User: The target is a nucleotidyltransferase domain-containing protein from an Omnitrophica bacterium.

Target sequence: MVGGIKGLKEAYLFGSYASNKMDSSSDIDLLAIGTHSVLELQRVIAKLQKDTGREFNVTNLSPKEFEAKKKDKGHFINSVFKTKIIRLV

Starting nanobody, numbered sequentially: DVQLVESGGGLVQAGGSLRVSCAASGRTSSILAMGWFRQAPGKEREFVAAILLSIGLPYYADSVKGRFTISRDSAKNTVYLQMNSLKPEDTAVYYCAAVDDSEVFTPGRAADYNYWGQGTQVTVSS

A model of the two together, with the target as the first chain:
Amino acid sequence: MVGGIKGLKEAYLFGSYASNKMDSSSDIDLLAIGTHSVLELQRVIAKLQKDTGREFNVTNLSPKEFEAKKKDKGHFINSVFKTKIIRLV
Amino acid sequence: DVQLVESGGGLVQAGGSLRVSCAASGRTSSILAMGWFRQAPGKEREFVAAILLSIGLPYYADSVKGRFTISRDSAKNTVYLQMNSLKPEDTAVYYCAAVDDSEVFTPGRAADYNYWGQGTQVTVSS
């Protein structure tokens, strides 16, 4: 469960899954923000990939990186929050 | 649109187990997630568990983690809450909820759910 990872501050699903537009080949897009261990998150994601049969595309950002990228107009991070999202953490 | 019907509530002794179910009908193919909230007398409704239906990803409140399990059937029209190691503090009316569309959906936020059931009573005696 991603919500139990130490140092994970925010996590969102976005893209086609969050917009309820998935097909059988759609990947699941995940944005993870925090000071968490990327390796620990990868272990949780590997289990989810096995359980769901779908690939997860994970973007990891520190809180400092996230704030910096939010100020950069045109960065894909800003477009994520203009779409439907599911907040996990 | 979507109707939710809970079942399986009842009286159980502390330490025991109980399984409640929620069946969705109507336009069920558009449901993004289903979940459970509970309300004890004199308390606000609180989050218990939710599941993202298409991928089976569960979420739990800290108070039930490790004791309760949410699952869904293969048709993704029914969700179950298996409640183990029940405590008197788990006594409440358990409500099923569903969401079909939300700009931002947070599984633990009751305000983000569009549809609600009538509730089923769970009573845990000491």
């Amino acid at each position: 469960m991603v919500g139990g990872i130490k140092g994970l501050k925010e996590a969102y699903l976005f893209g086609s899954y969050a917009s309820n537009k998935m097909d059988s080949s759609s990947d699941i897009d995940l944005l993870a923000i925090g000071t968490h261990s990327v390796l620990e998150l990868q272990r949780v994601i590997a289990k989810l990939q096995k359980d769901t049969g779908r690939e997860f595309n994970v973007t990891n950002l520190s809180p400092k990186e996230f704030e910096a990228k939010k100020k950069d107009k045109g960065h894909f991070i800003n477009s994520v929050f203009k779409t439907k999202i599911i907040r996990l953490v | 649109d979507v109707q939710l019907v809970e079942s399986g509530g009842g009286l159980v002794q502390a330490g025991g187990s109980l399984r409640v179910s929620c069946a969705a009908s109507g336009r069920t193919s558009s449901i993004l997630a289903m979940g459970w909230f509970r309300q004890a007398p004199g308390k606000e409704r609180e989050f218990v568990a939710a599941i993202l239906l298409s991928i089976g990803l569960p979420y739990y409140a800290d108070s039930v983690k490790g004791r309760f399990t949410i699952s869904r059937d293969s048709a993704k029209n029914t969700v179950y809450l298996q409640m183990n190691s029940l405590k008197p503090e788990d006594t409440a009316v358990y409500y099923c909820a569903a969401v079909d569309d939300s700009e931002v959906f947070t599984p633990g936020r009751a305000a983000d759910y569009n549809y609600w059931g009538q509730g089923t009573q769970v009573t845990v005696s000491s």

Expert: All structures and binding effects discussed here are computed predictions, not measurements.

User: The first trial is P58I/T106K. The binder's P58, in CDR2, grazes target M1, and T106, in CDR3, grazes target R87. What happens?

Expert: The pair is predicted to be strongly deleterious, leaving no reliable binding pose. Lysine might be repelled by R87, but the two substitutions cannot be judged separately.

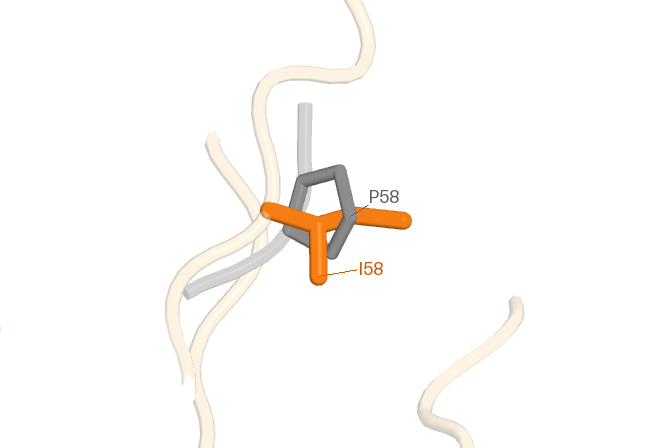
P58I overlaid on the earlier pose with no target residue near enough to draw; close-ups show old side chains gray, new ones orange and target residues blue. The close-ups each come from a single predicted structure, whose polar contacts are dashed; the text goes by what most predictions agree on, which may be fewer bonds.

User: What about L52Y/Y59F in CDR2? L52 rests against target Y17, and Y59 against target L88.

Expert: Predicted affinity falls sharply, and the complex cannot be placed with confidence. Tyrosine may be too bulky at 52, though either change could be responsible.

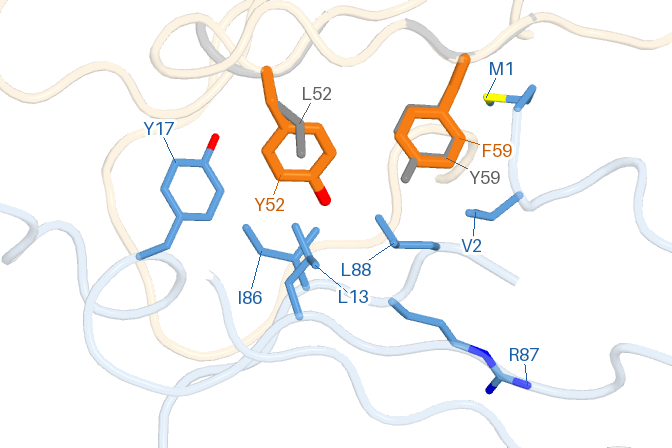
L52Y/Y59F overlaid on the earlier pose, with target M1, V2, L13, Y17 and I86 to L88.

User: Next is L57Y/D101W. L57, in CDR2, contacts target L48, while D101, in CDR3, forms a salt bridge with target K84.

Expert: This is predicted to be neutral, so the starting design remains the template. The pose shifts: Y57 meets target M1, V2 and L88 and hydrogen-bonds to the L88 backbone. W101 lies against target Y17, A18 and N20 and bonds to the K84 backbone.

Elsewhere, binder Y59 gains a hydrogen bond to the target R87 backbone, while binder S30, L52 and I55 lose contacts with N20, Y17 and I28, respectively. Gains and losses appear to cancel.

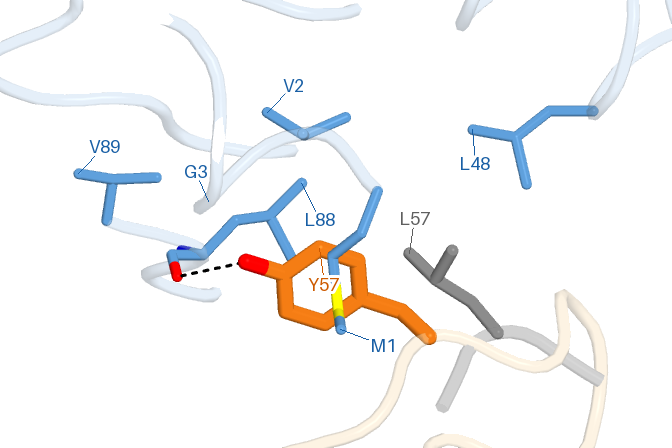
L57Y with target M1, V2, G3, L48, L88 and V89.

User: And Y59F/V104T? Y59 touches target L88, and V104, in CDR3, touches target I85.

Expert: Together they are expected to hurt badly, and no dependable pose emerges. Threonine puts a hydroxyl beside the nonpolar I85, a possible cost that this pair does not isolate.

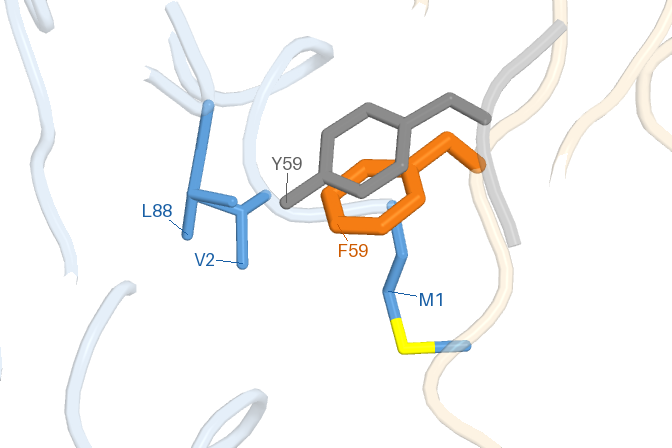
Y59F with target M1, V2 and L88.

User: How does L53R do? This CDR2 leucine only brushes target Y17.

Expert: Predicted affinity falls, and the pose becomes uncertain. So faint an original contact does little to explain the loss.

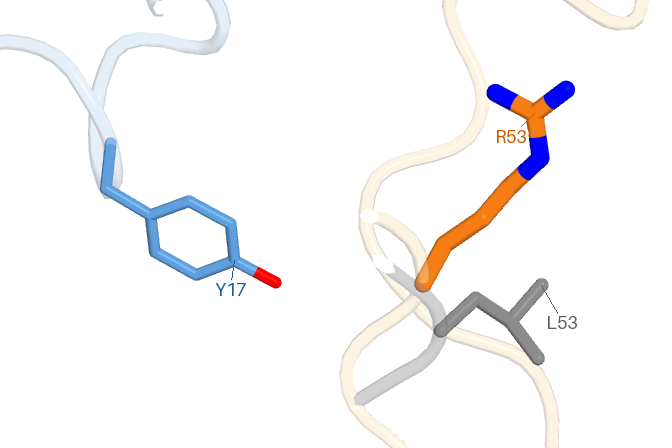
L53R with target Y17.

User: I55, in CDR2, sits against target Y17, in a helix, and I28, in a strand. What does I55F do?

Expert: It is predicted to be highly deleterious, with no trustworthy pose. Phenylalanine is still hydrophobic, so the likely problem is fitting a rigid ring where a smaller, branched side chain sits.

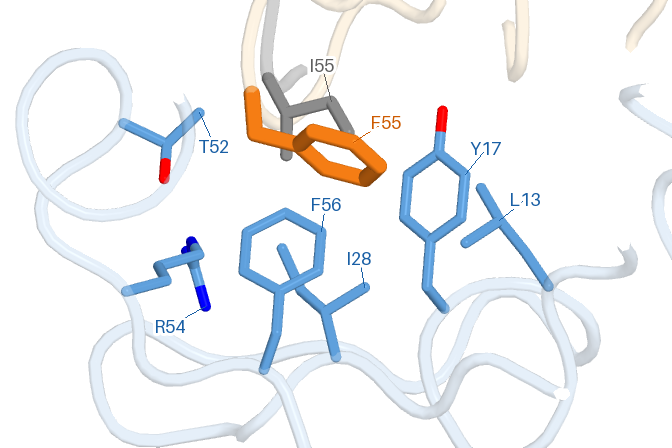
I55F with target L13, Y17, I28, T52, R54 and F56.

User: Now S54L/Y59F, both in CDR2. S54 has marginal contact with target Y17, and Y59 lies against target L88.

Expert: Predicted affinity rises greatly, and this becomes the template. L54 nestles against target Y17 and M22, while F59 keeps the L88 contact. Leucine plausibly buries nonpolar surface that serine cannot, although this trial does not divide the credit.

Neighboring contacts also change. Binder L32 trades target I86 for N20, L52 picks up I86, and D100 gains a backbone hydrogen bond with N20. Binder I55 and L57 lose target I28 and L48, respectively.

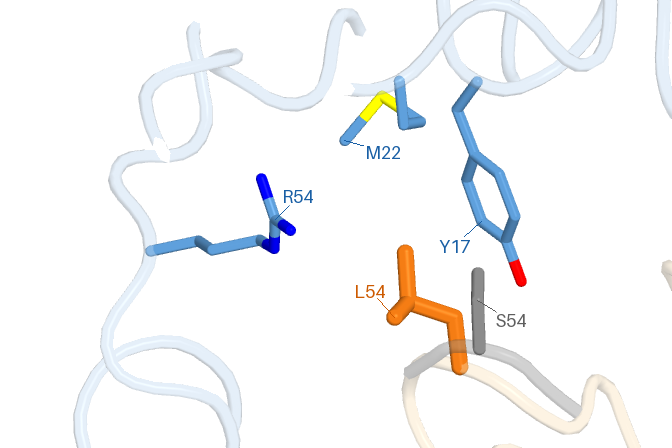
S54L with target Y17, M22 and R54.

User: What about F105P in CDR3? F105 contacts target I86, and its backbone hydrogen-bonds with the backbones of I85 and R87.

Expert: This is expected to hurt severely, and no convincing pose remains. Proline lacks an amide hydrogen and restricts the backbone, so it probably disrupts the strand-like pairing while also removing the ring that covers I86.

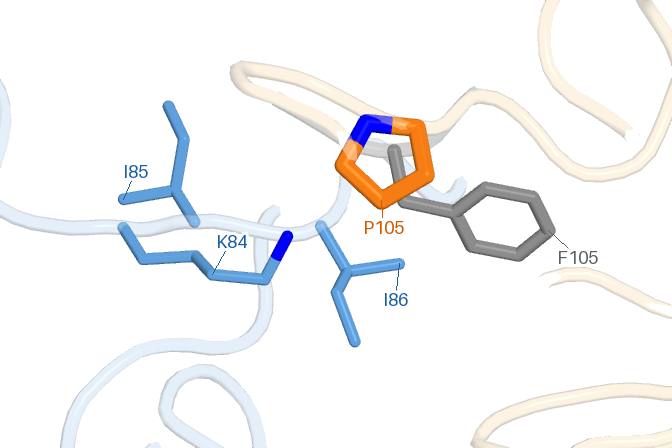
F105P with target K84, I85 and I86.

User: The next trial is L52Y/D101R. L52 now touches target I86, and D101 still pairs with target K84.

Expert: The combination is predicted to be strongly deleterious, with the binder's placement unresolved. Arginine puts a positive charge near the lysine, and tyrosine may crowd I86. Either could account for the result.

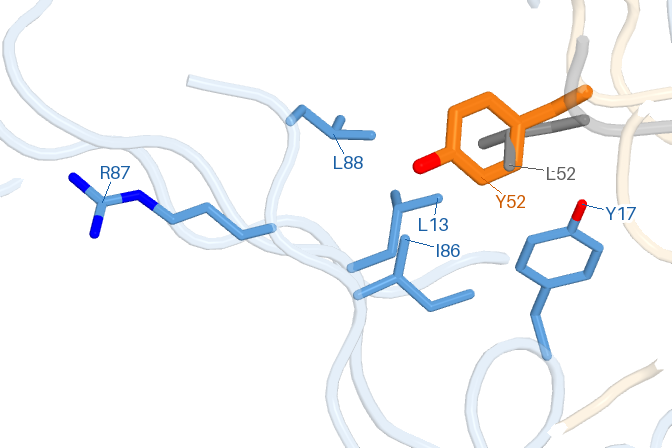
L52Y with target L13, Y17, I86, R87 and L88.

User: In the template, P58 rests against target M1. How does P58M fare?

Expert: Predicted affinity is essentially unchanged, and the template stays. M58 makes no lasting contact with the target, which suggests that touching M1 contributes little.

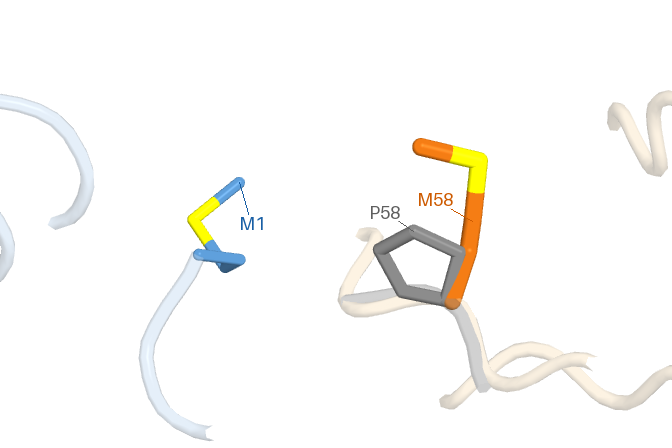
P58M with target M1.

User: And D101E/F105S? D101 has the salt bridge to target K84, and F105 covers target I86 while pairing with the neighboring backbone.

Expert: Predicted affinity drops steeply, with no reliable pose. Glutamate keeps the charge and serine can still make backbone bonds, so losing the ring is a plausible cause. The longer acid could also contribute.

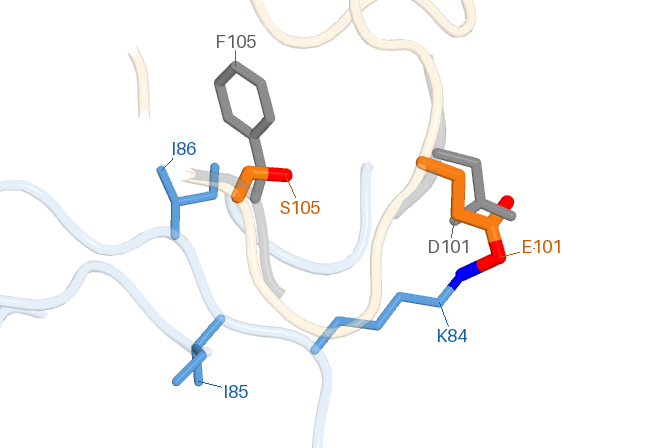
D101E/F105S with target K84, I85 and I86.

User: What does F59Y do? It restores the original tyrosine where F59 meets target L88.

Expert: The reversal is expected to hurt greatly. Y59 only skims L88, perhaps because its hydroxyl prevents the ring from settling against the leucine. This isolates a predicted benefit of F59 when L54 is present, even though Y59F also appears in two deleterious pairs.

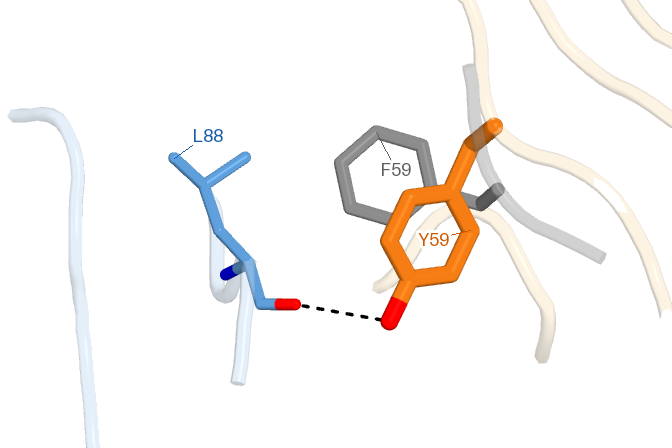
F59Y with target L88.

User: I55 now contacts target Y17, T52 and F56. What about I55Y?

Expert: It is predicted to be very deleterious and yields no credible pose. With phenylalanine faring similarly, this recess seems poorly suited to an aromatic ring, with or without a hydroxyl.

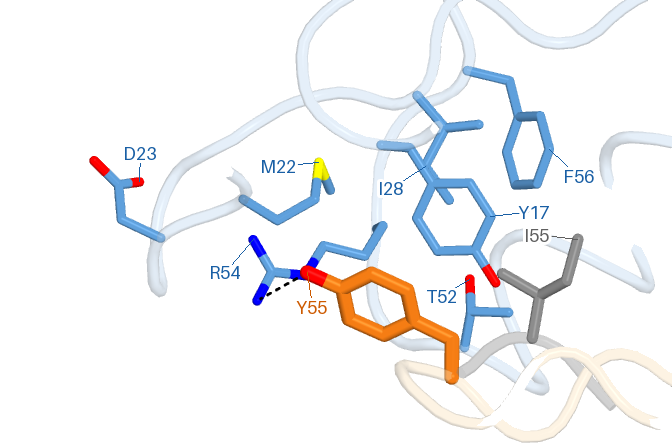
I55Y with target Y17, M22, D23, I28, T52, R54 and F56.

User: Next is T106Q, where the threonine just reaches target R87.

Expert: This substitution is predicted to be beneficial and joins the template. Q106 lies against R87, probably because the longer, uncharged side chain can follow the arginine without repelling it.

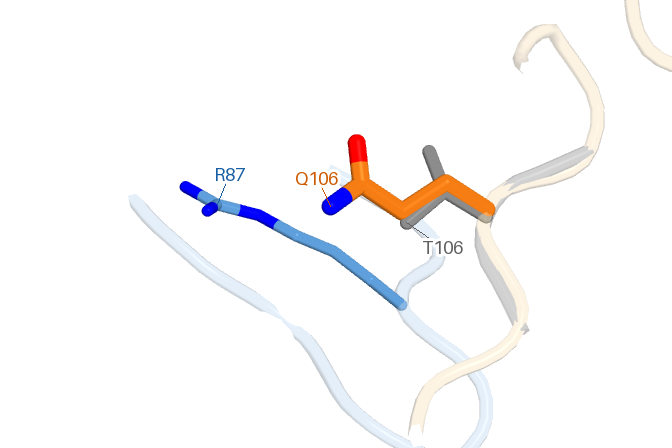
T106Q with target R87.

User: How about E103W/Q106Y in CDR3? E103 touches target K84 and shares a backbone hydrogen bond with I85, while Q106 contacts target R87.

Expert: Predicted affinity falls, so the template is kept. W103 preserves those contacts and adds target T83, and Y106 both touches and hydrogen-bonds to R87. The added contacts do not explain the decline. Removing an acid near K84 might matter, but neither change is tested alone.

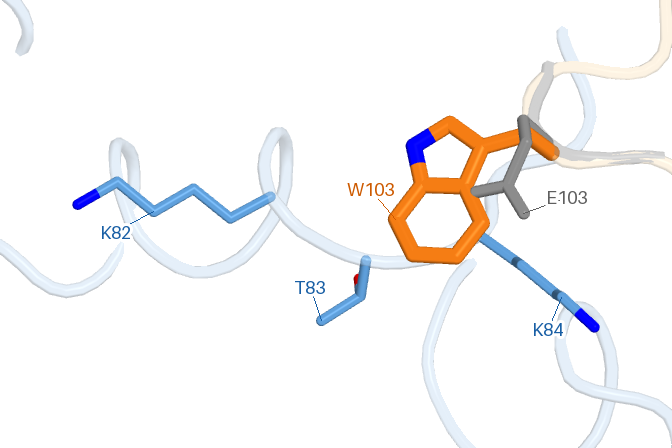
E103W with target K82, T83 and K84.

User: And L52D, at the leucine that contacts target I86?

Expert: It is expected to hurt substantially, leaving no well-defined pose. Aspartate probably pays heavily for bringing a charge against this nonpolar surface.

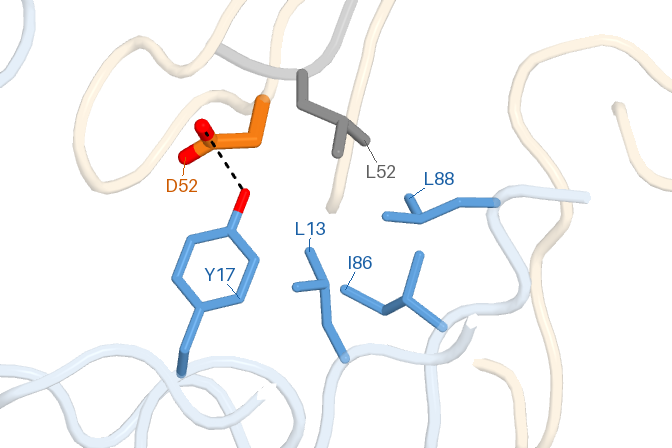
L52D with target L13, Y17, I86 and L88.

User: Which design is best overall, and what does this target want?

Expert: The best design carries S54L/Y59F/T106Q. Its predicted binding is far better than that of the start, and its interface is modelled with confidence.

Final sequence: DVQLVESGGGLVQAGGSLRVSCAASGRTSSILAMGWFRQAPGKEREFVAAILLLIGLPFYADSVKGRFTISRDSAKNTVYLQMNSLKPEDTAVYYCAAVDDSEVFQPGRAADYNYWGQGTQVTVSS

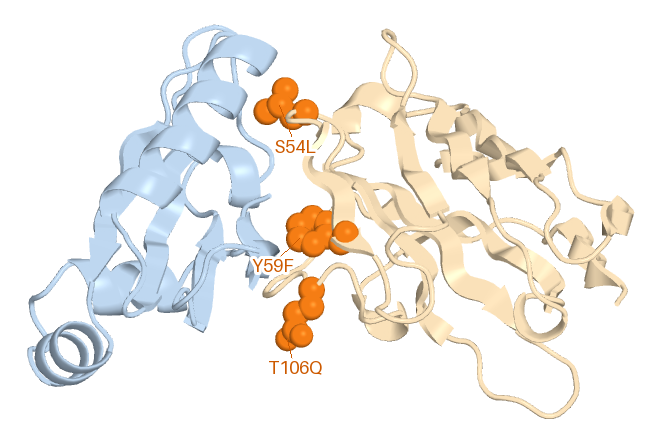
The final complex, with the target pale blue, the binder pale orange and the side chains changed from the start as orange spheres.

The predictions favor a closely fitting, hydrophobic CDR2. That means leucine at 52 against target I86, leucine at 54 against target Y17 and M22, isoleucine at 55 against target Y17 and T52, and phenylalanine at 59 against target L88. Position 58 tolerates methionine in place of proline.

In CDR3, they favor keeping the backbone pairing of E103 and F105 with target I85 and R87, with V104 and F105 covering target I85 and I86. Glutamine at 106 suits target R87. Binder D101 complements target K84, although one neutral variant does without that salt bridge.

The predictions argue against aspartate at 52, arginine at 53, aromatic rings at 55, tyrosine at 59 alongside L54, and proline at 105. Tyrosine at 52 and serine at 105 are also suspect, but appear only in pairs. Added bulk and extra contacts do not by themselves raise predicted affinity.